# Reading a minibinder interface on a ChsH2 OB-fold domain

An arginine stands out on one strand of this target, its long, positively charged side chain beside a patch of leucine, isoleucine and threonine. The target is a ChsH2 C-terminal OB-fold domain-containing protein from Terriglobia, and its partner is a 91-residue minibinder. Every structure and binding verdict here comes from computation rather than experiment.

Target sequence: MTGTVYTETTIYSPPEAFAGEAPYQLAIIHLDSGIRLTARIHGDPVRIGDRVALDEVHNSIHYFRKANLEVSHEHDPPRD

Starting binder: GKVSYMLFNQGEDAEKYVVLAKGNPKLESVTAIDHNGNETPVKAELKDGKIIIDAKDYDNVTFEITLSKKATLTPDPSYKGAHYFEFNEVQ

Predicted structure:
Amino acid sequence: MTGTVYTETTIYSPPEAFAGEAPYQLAIIHLDSGIRLTARIHGDPVRIGDRVALDEVHNSIHYFRKANLEVSHEHDPPRD
Amino acid sequence: GKVSYMLFNQGEDAEKYVVLAKGNPKLESVTAIDHNGNETPVKAELKDGKIIIDAKDYDNVTFEITLSKKATLTPDPSYKGAHYFEFNEVQ
């Protein structure tokens, strides 16, 4: 499951359930399927327009991670 | 043209959010975007430079606020439950 960061913000003062996890990013992800969803970001911070992939789902929260891992390079055998 | 702003909210037990709006925009819509990709219209109004969003029964959503033009949005400090605000302009 992959998509593009539609917009993002950093949460510094979360609800009590997430108090030990701040700061973290929330984002709207525009999925390649065409829908948008509210998600959290794992790992490196993201910016609008970054490519991201689903990392995990926990308690109905989708966690996305940067997906800029040379996708076209891995399955594209350009030269030996 | 129209301009959208995202109000990120996570797990707040708030009845309303109040956003101060400088720039005399018109409120076009407010939409809740949840963690499953559902987008639903939200009851809201703009009155006396304040956008009042009926946030009751929403949890773990982002509110997309669409205005007629650019505006400066800030939270009203008299309303607690504040894990909100800042938006990048998205349209």
């Amino acid at each position: 499951m992959t998509g593009t960061v539609y917009t993002e913000t950093t949460i510094y003062s979360p609800p009590e359930a997430f108090a030990g996890e701040a700061p973290y990013q929330l984002a709207i992800i525009h999925l390649d399927s065409g829908i948008r969803l509210t998600a959290r970001i794992h790992g490196d911070p993201v910016r609008i327009g970054d490519r991201v992939a689903l990392d995990e789902v926990h308690n109905s929260i989708h966690y996305f991670r940067k997906a800029n891992l040379e996708v076209s390079h891995e399955h594209d055998p350009p030269r030996d | 043209g129209k301009v959208s702003y995202m109000l990120f909210n996570q797990g707040e037990d708030a009845e309303k959010y109040v956003v101060l709006a400088k720039g005399n925009p018109k409120l076009e819509s407010v939409t809740a975007i949840d963690h499953n990709g559902n987008e639903t219209p939200v009851k809201a109004e703009l009155k006396d430079g304040k956008i009042i969003i009926d946030a009751k029964d929403y949890d773990n959503v982002t509110f997309e606020i669409t205005l007629s033009k650019k505006a400066t949005l800030t939270p009203d400090p008299s309303y607690k439950g504040a894990h909100y605000f800042e938006f990048n302009e998205v349209q």

That arginine, Arg36, begins in salt bridges with binder Glu39 and Glu64. Binder Met6 and Phe8 cover the area around target Thr7 and Ile28, while binder Asp34 pairs backbone to backbone with target Thr38.

## Along the target's first strand

The candidate Met6→Tyr/Tyr84→His is predicted to be advantageous and becomes the best design so far. Binder Tyr6 rests on target Tyr6 and Thr7, without methionine's contact with Ile28. Binder His84 reaches target Ser13, Pro14 and Pro15 and hydrogen-bonds to the Ser13 backbone, where the tyrosine had no lasting partner. Either mutation could be responsible.

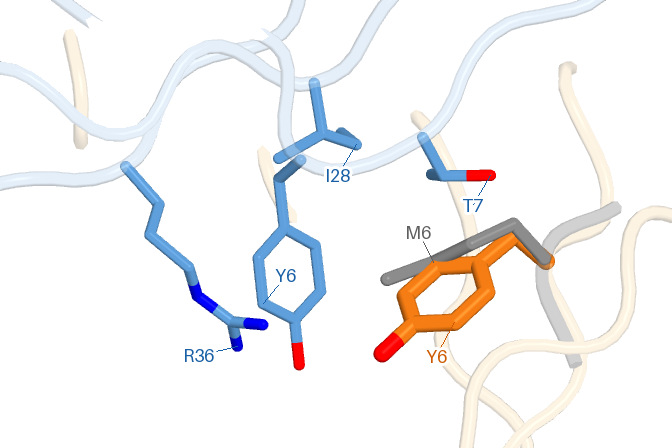
Met6→Tyr near target Tyr6, Thr7 and Ile28, with the old side chain gray, the new one orange and target residues blue. Throughout, dashed lines are the polar contacts of just the one model drawn; the text counts only contacts that most of the models share.

Glu86→Asn is also predicted to be advantageous and is carried forward. Asparagine keeps glutamate's contact with target Thr9 but leaves Ile11. Binder His84 loses its bond to target Ser13, and binder Val90 leaves target Tyr6. These losses do not explain the gain, though removing a charge beside nonpolar Ile11 may help.

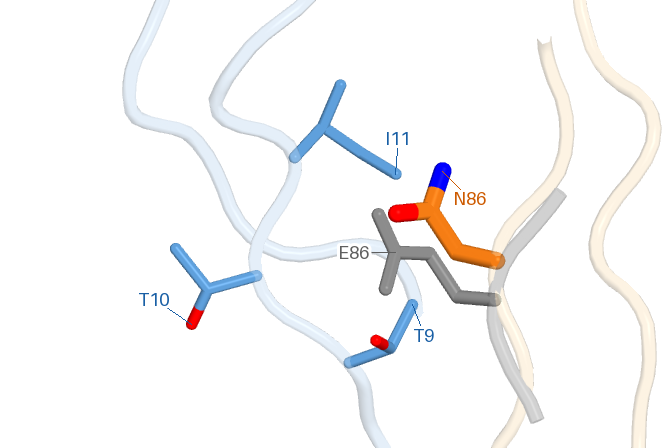
Glu86→Asn beside target Thr9, Thr10 and Ile11.

## The patch around target Leu26 and Ile28

Gln10→Leu/Glu15→Asp/Thr62→Ser is predicted to be damaging. Binder Leu10 stays on target Leu26 but exchanges Phe18 for Arg40 and Ile61. Binder Ser62 preserves the hydrogen bonds to target Thr38, and position 15 remains off the interface. No contact clearly accounts for the decline.

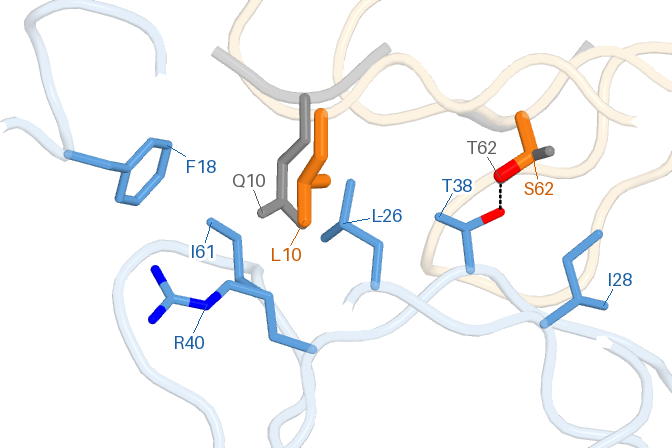
Gln10→Leu/Thr62→Ser among target Phe18, Leu26, Thr38, Arg40 and Ile61.

For Tyr6→Phe/Val61→Thr, the predicted effect is damaging. In the best design so far, binder Tyr6 hydrogen-bonds to target Tyr6; phenylalanine packs similarly but loses that bond. The missing hydroxyl is a plausible cause, although binder position 61, which grazes target Thr38 either way, could also contribute.

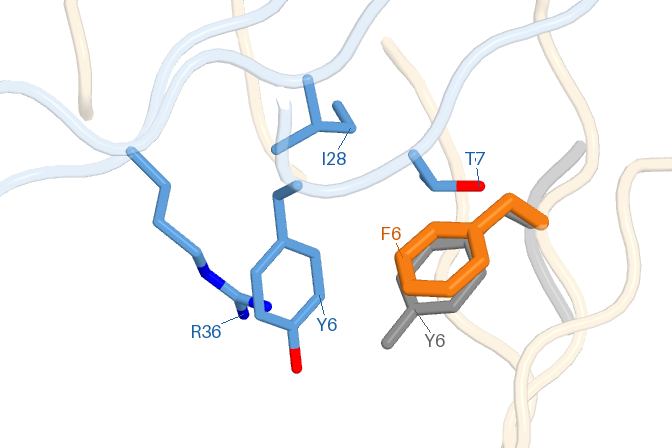
Tyr6→Phe facing target Tyr6, Thr7 and Ile28.

Ile33→Thr alone is predicted to be damaging. Threonine retains the packing against target Arg36 and Leu37 and the backbone hydrogen bond to Thr38, but binder Phe8 comes away from target Ile28. The larger, nonpolar isoleucine probably supports this hydrophobic cluster better.

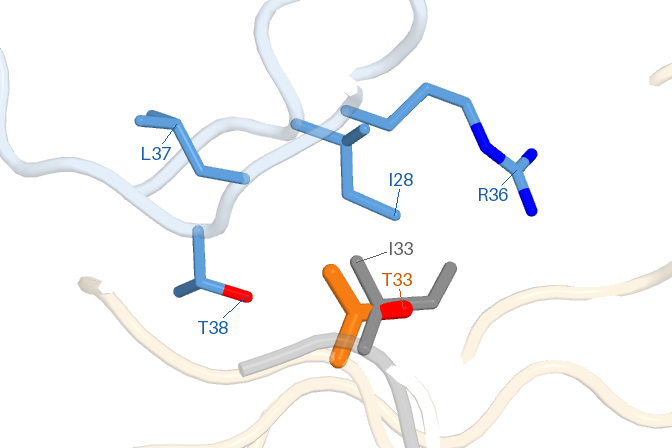
Ile33→Thr beside target Ile28, Arg36, Leu37 and Thr38.

## Target Arg36, Glu8 and their neighbours

Glu39→Lys/Glu64→Gln/Asn88→Leu is predicted to be severely damaging. No reliable bound arrangement emerges, so the new contacts cannot be read. Both glutamates had paired with target Arg36, whereas binder Asn88 only brushed target Thr7. Reversing one negative charge and erasing the other is the likeliest explanation.

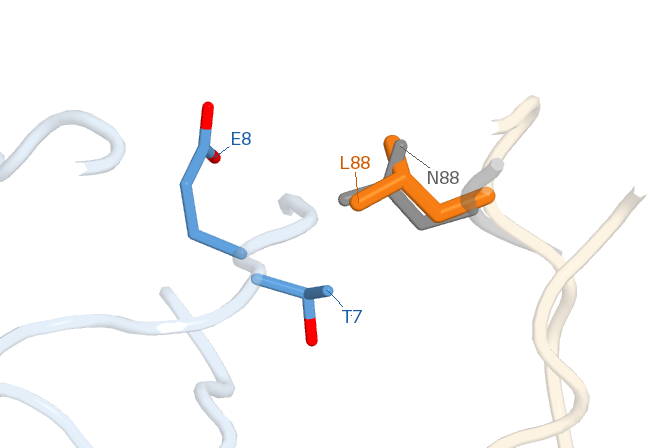
Asn88→Leu near target Thr7 and Glu8.

The pair Thr72→Ile/Asn88→Lys is predicted to be damaging. Binder Lys88 gains a salt bridge with target Glu8 and a hydrogen bond to its backbone, while position 72 stays out of contact. Elsewhere, binder Asn86 bonds to the target Thr10 backbone, but binder Glu12 leaves target Pro15. Attractive new polar contacts do not guarantee a better design.

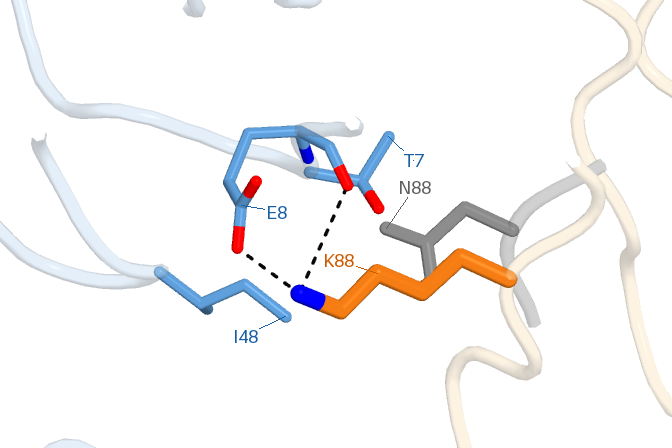
Asn88→Lys with target Thr7, Glu8 and Ile48.

## Between target Thr38 and His62

With Asn36→Asp/Thr62→Lys, the change is predicted to be severely damaging, and the binder cannot be placed with confidence. Binder Thr62 had sat against target Ile28 and hydrogen-bonded to Thr38, a spot where a long, charged lysine probably fits poorly. Binder Asn36 only skimmed target His62, though its mutation may share the blame.

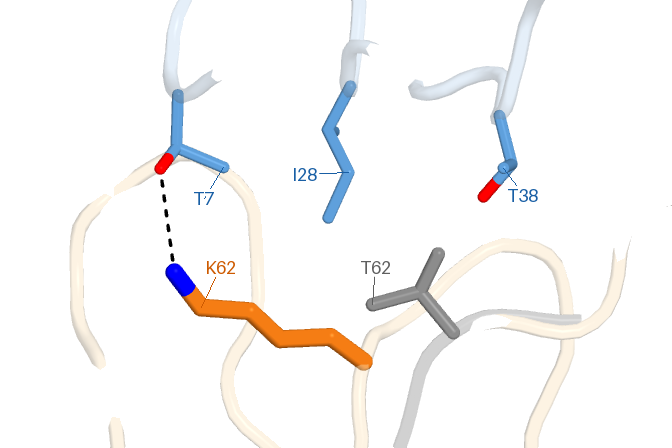
Thr62→Lys near target Thr7, Ile28 and Thr38.

His35→Ser is predicted to be tolerated, with no clear change, and is not kept. Serine replaces packing against target Ser60 with a hydrogen bond to its backbone. The binder's main-chain bond to target His62 survives, which may explain why the ring is dispensable.

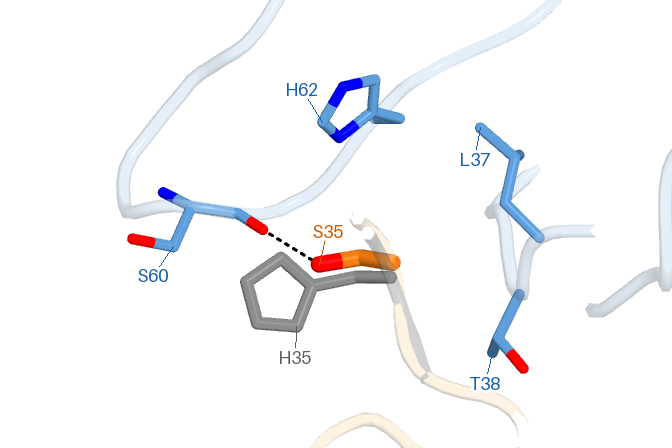
His35→Ser among target Thr38, Ser60 and His62.

## Across the target's strands

The candidate Glu64→Ala/Asn88→His is predicted to be damaging. Alanine gives up the salt bridge and scarcely reaches target Arg36. Binder His88 settles against target Tyr6, Thr7 and Ile48, and binder Tyr6 gains a hydrogen bond to Arg36, but these additions apparently cannot replace the charge pair.

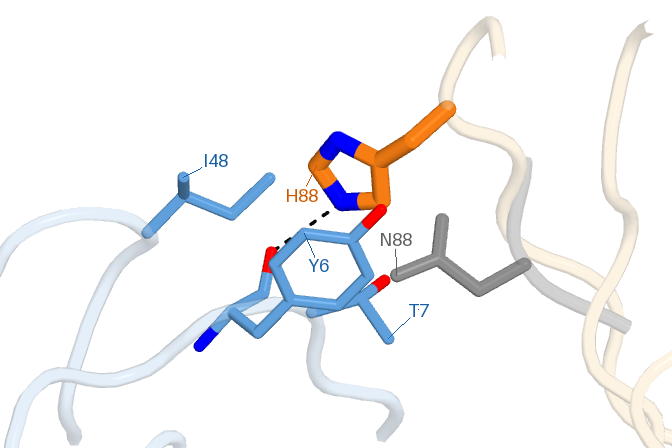
Asn88→His near target Tyr6, Thr7 and Ile48, with the old binder overlaid on the new pose.

Together, Phe8→Tyr/Glu64→Asp/Asn88→Lys are predicted to be damaging. Binder Asp64 keeps the salt bridge to target Arg36, and Lys88 finds no stable partner this time. Binder Tyr8 bonds to the target Thr7 backbone but loses phenylalanine's contacts with Glu8 and Leu26. Its hydroxyl may draw the ring off the nonpolar patch, though the three effects are inseparable here.

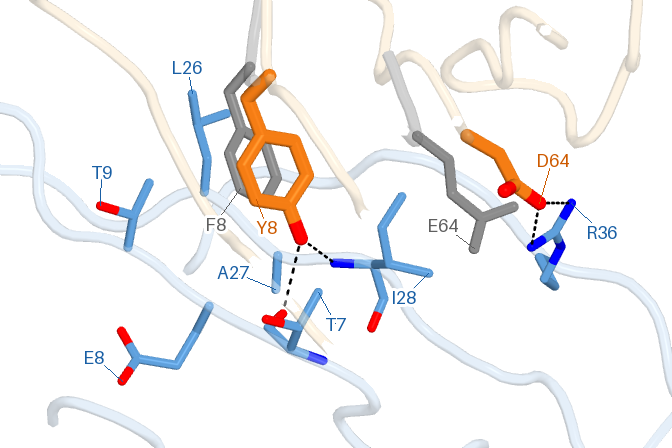
Phe8→Tyr/Glu64→Asp with target Thr7, Glu8, Leu26, Ile28 and Arg36.

Gly1→Ser/Gln10→Leu/His35→Val is predicted to be advantageous, and all three mutations join the best design so far. Binder Leu10 leaves target Phe18 to lie against Leu26, Thr38 and Ile61. Binder position 35 shifts its packing from target Ser60 to Thr38, keeping the backbone bond to His62, while position 1 stays clear of the target. Nonpolar cover around Thr38 may be the benefit. Since Leu10 also appeared in a damaging candidate, the accompanying mutations evidently matter.

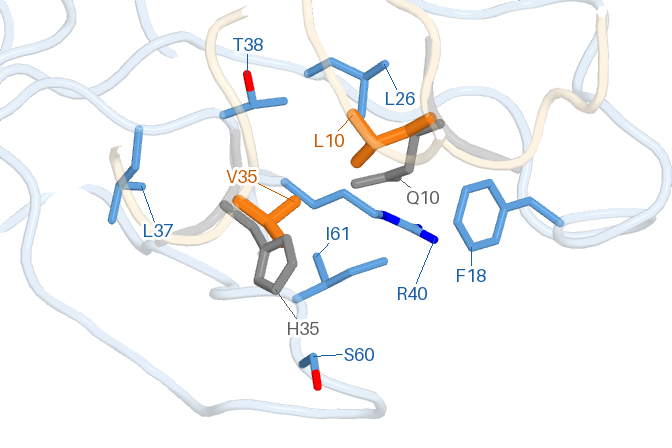
Gln10→Leu/His35→Val around target Leu26, Thr38, Ser60 and Ile61.

A severely damaging effect is predicted for Gly37→Arg/Glu64→Thr, which yields no trustworthy complex. Binder Gly37 had lightly touched target Ile35, Arg36 and Leu37. Arginine there would add bulk and positive charge near Arg36 just as the Glu64 salt bridge disappears, probably compounding the loss.

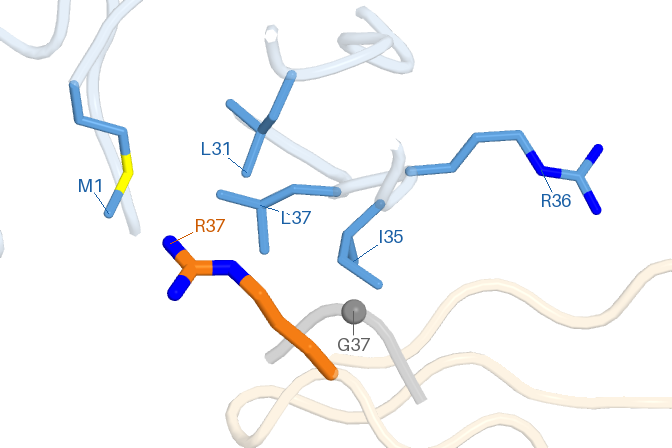
Gly37→Arg near target Ile35, Arg36 and Leu37.

Phe8→Tyr/Glu64→Lys is likewise predicted to be severely damaging, leaving the binder's placement uncertain. Lysine puts a like charge where glutamate attracted target Arg36, and tyrosine adds polarity to the ring that covered target Leu26 and Ile28. The earlier Tyr8 candidate kept an acid at position 64 and suffered less, which points toward charge reversal.

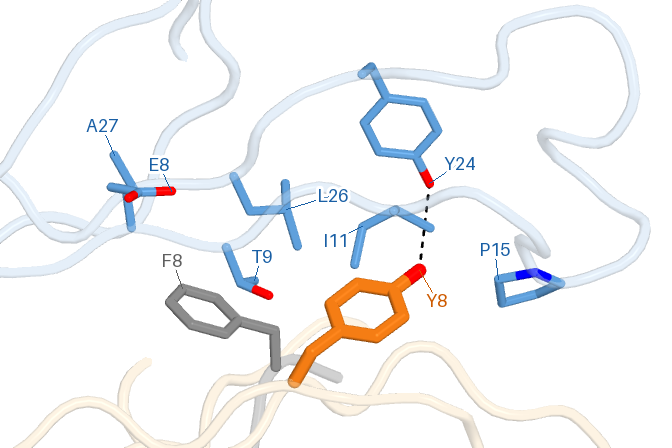
Phe8→Tyr near target Glu8, Thr9, Leu26 and Ala27.

## The loops and rim

Ala14→Ile is predicted to be tolerated but brings no gain, so alanine stays. Neither side chain on this binder loop holds a contact with the target, consistent with the neutral result.

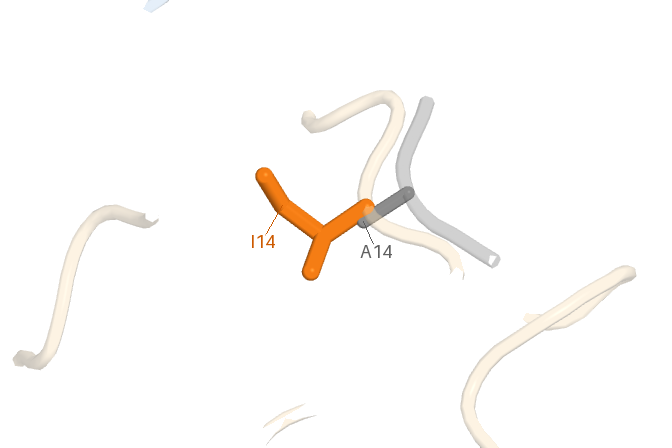
Ala14→Ile, with no target residue near enough to draw.

The combination Glu12→Tyr/Val35→Ile/Thr62→Ser/Gln91→Asn is predicted to be advantageous and is adopted. Where glutamate met only target Pro15, binder Tyr12 lies against Pro14 and Pro15 and hydrogen-bonds to the Ser13 backbone; aromatic rings often pack well on proline. Binder Ile35 adds target Ser60 to valine's contacts. Binder Ser62 preserves threonine's interactions, and position 91 remains uninvolved. Positions 12 and 35 are the likely contributors, although neither is tested alone.

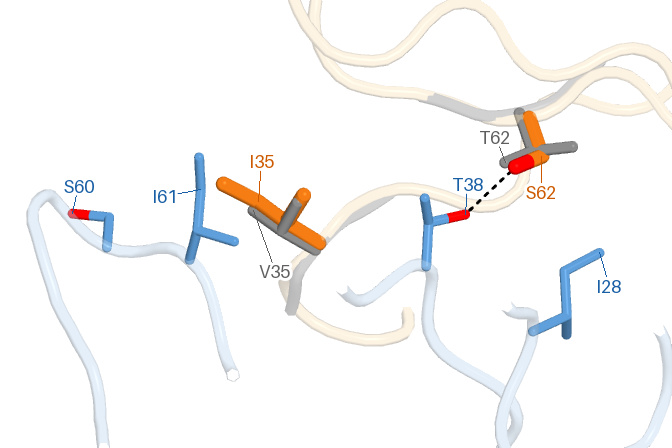
Val35→Ile/Thr62→Ser beside target Ile28, Thr38, Ser60 and Ile61.

Val90→Gln is predicted to be tolerated, leaving the design about level, and is not retained. Glutamine keeps valine's contact with target Tyr6 and adds a hydrogen bond to its backbone, perhaps merely replacing a bond to water.

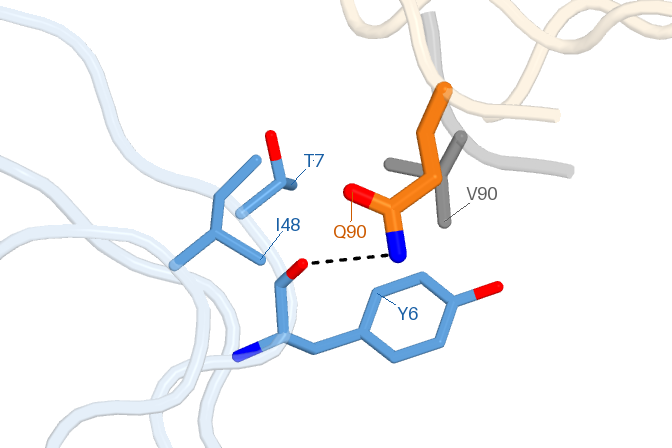
Val90→Gln near target Tyr6, Thr7 and Ile48.

## The whole interface

The best design overall carries Gly1→Ser/Met6→Tyr/Gln10→Leu/Glu12→Tyr/His35→Ile/Thr62→Ser/Tyr84→His/Glu86→Asn/Gln91→Asn. It is predicted to be far better than the start, with a confidently modelled interface.

Final binder: SKVSYYLFNLGYDAEKYVVLAKGNPKLESVTAIDINGNETPVKAELKDGKIIIDAKDYDNVSFEITLSKKATLTPDPSYKGAHHFNFNEVN

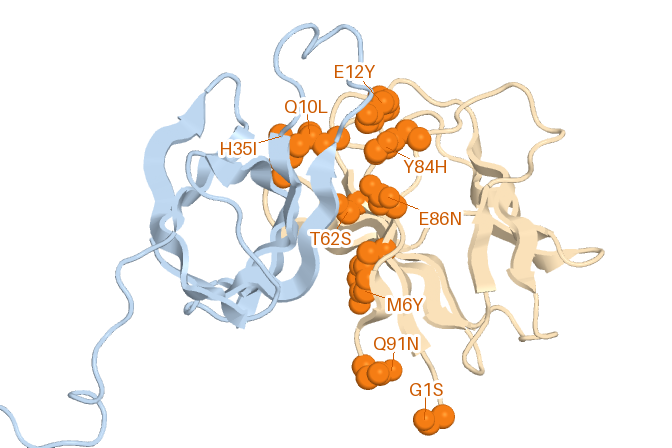
The final complex, with the target pale blue, the binder pale orange and side chains that differ from the start as orange spheres.

The predictions favor glutamates at binder positions 39 and 64, facing target Arg36. Every candidate altering Glu64 fares worse, although each carries other mutations. Around target Leu26 and Ile28 they favor nonpolar binder Phe8 and Ile33, with Tyr6 supplying both a ring and a hydrogen bond.

At target Thr38, the favored arrangement combines backbone bonds from binder positions 33 and 34, a small hydroxyl side chain at 62, and aliphatic residues at 10 and 35. Tyrosine at binder position 12 appears to suit the target's prolines, and neutral asparagine is preferred over glutamate at 86.

The same predictions argue against positive charge near target Arg36, a long charged residue at binder position 62, and added polarity at 33 and probably 8. Extra contacts from binder position 88 never accompany an improvement, so they look like a poor trade for the central packing and salt bridges.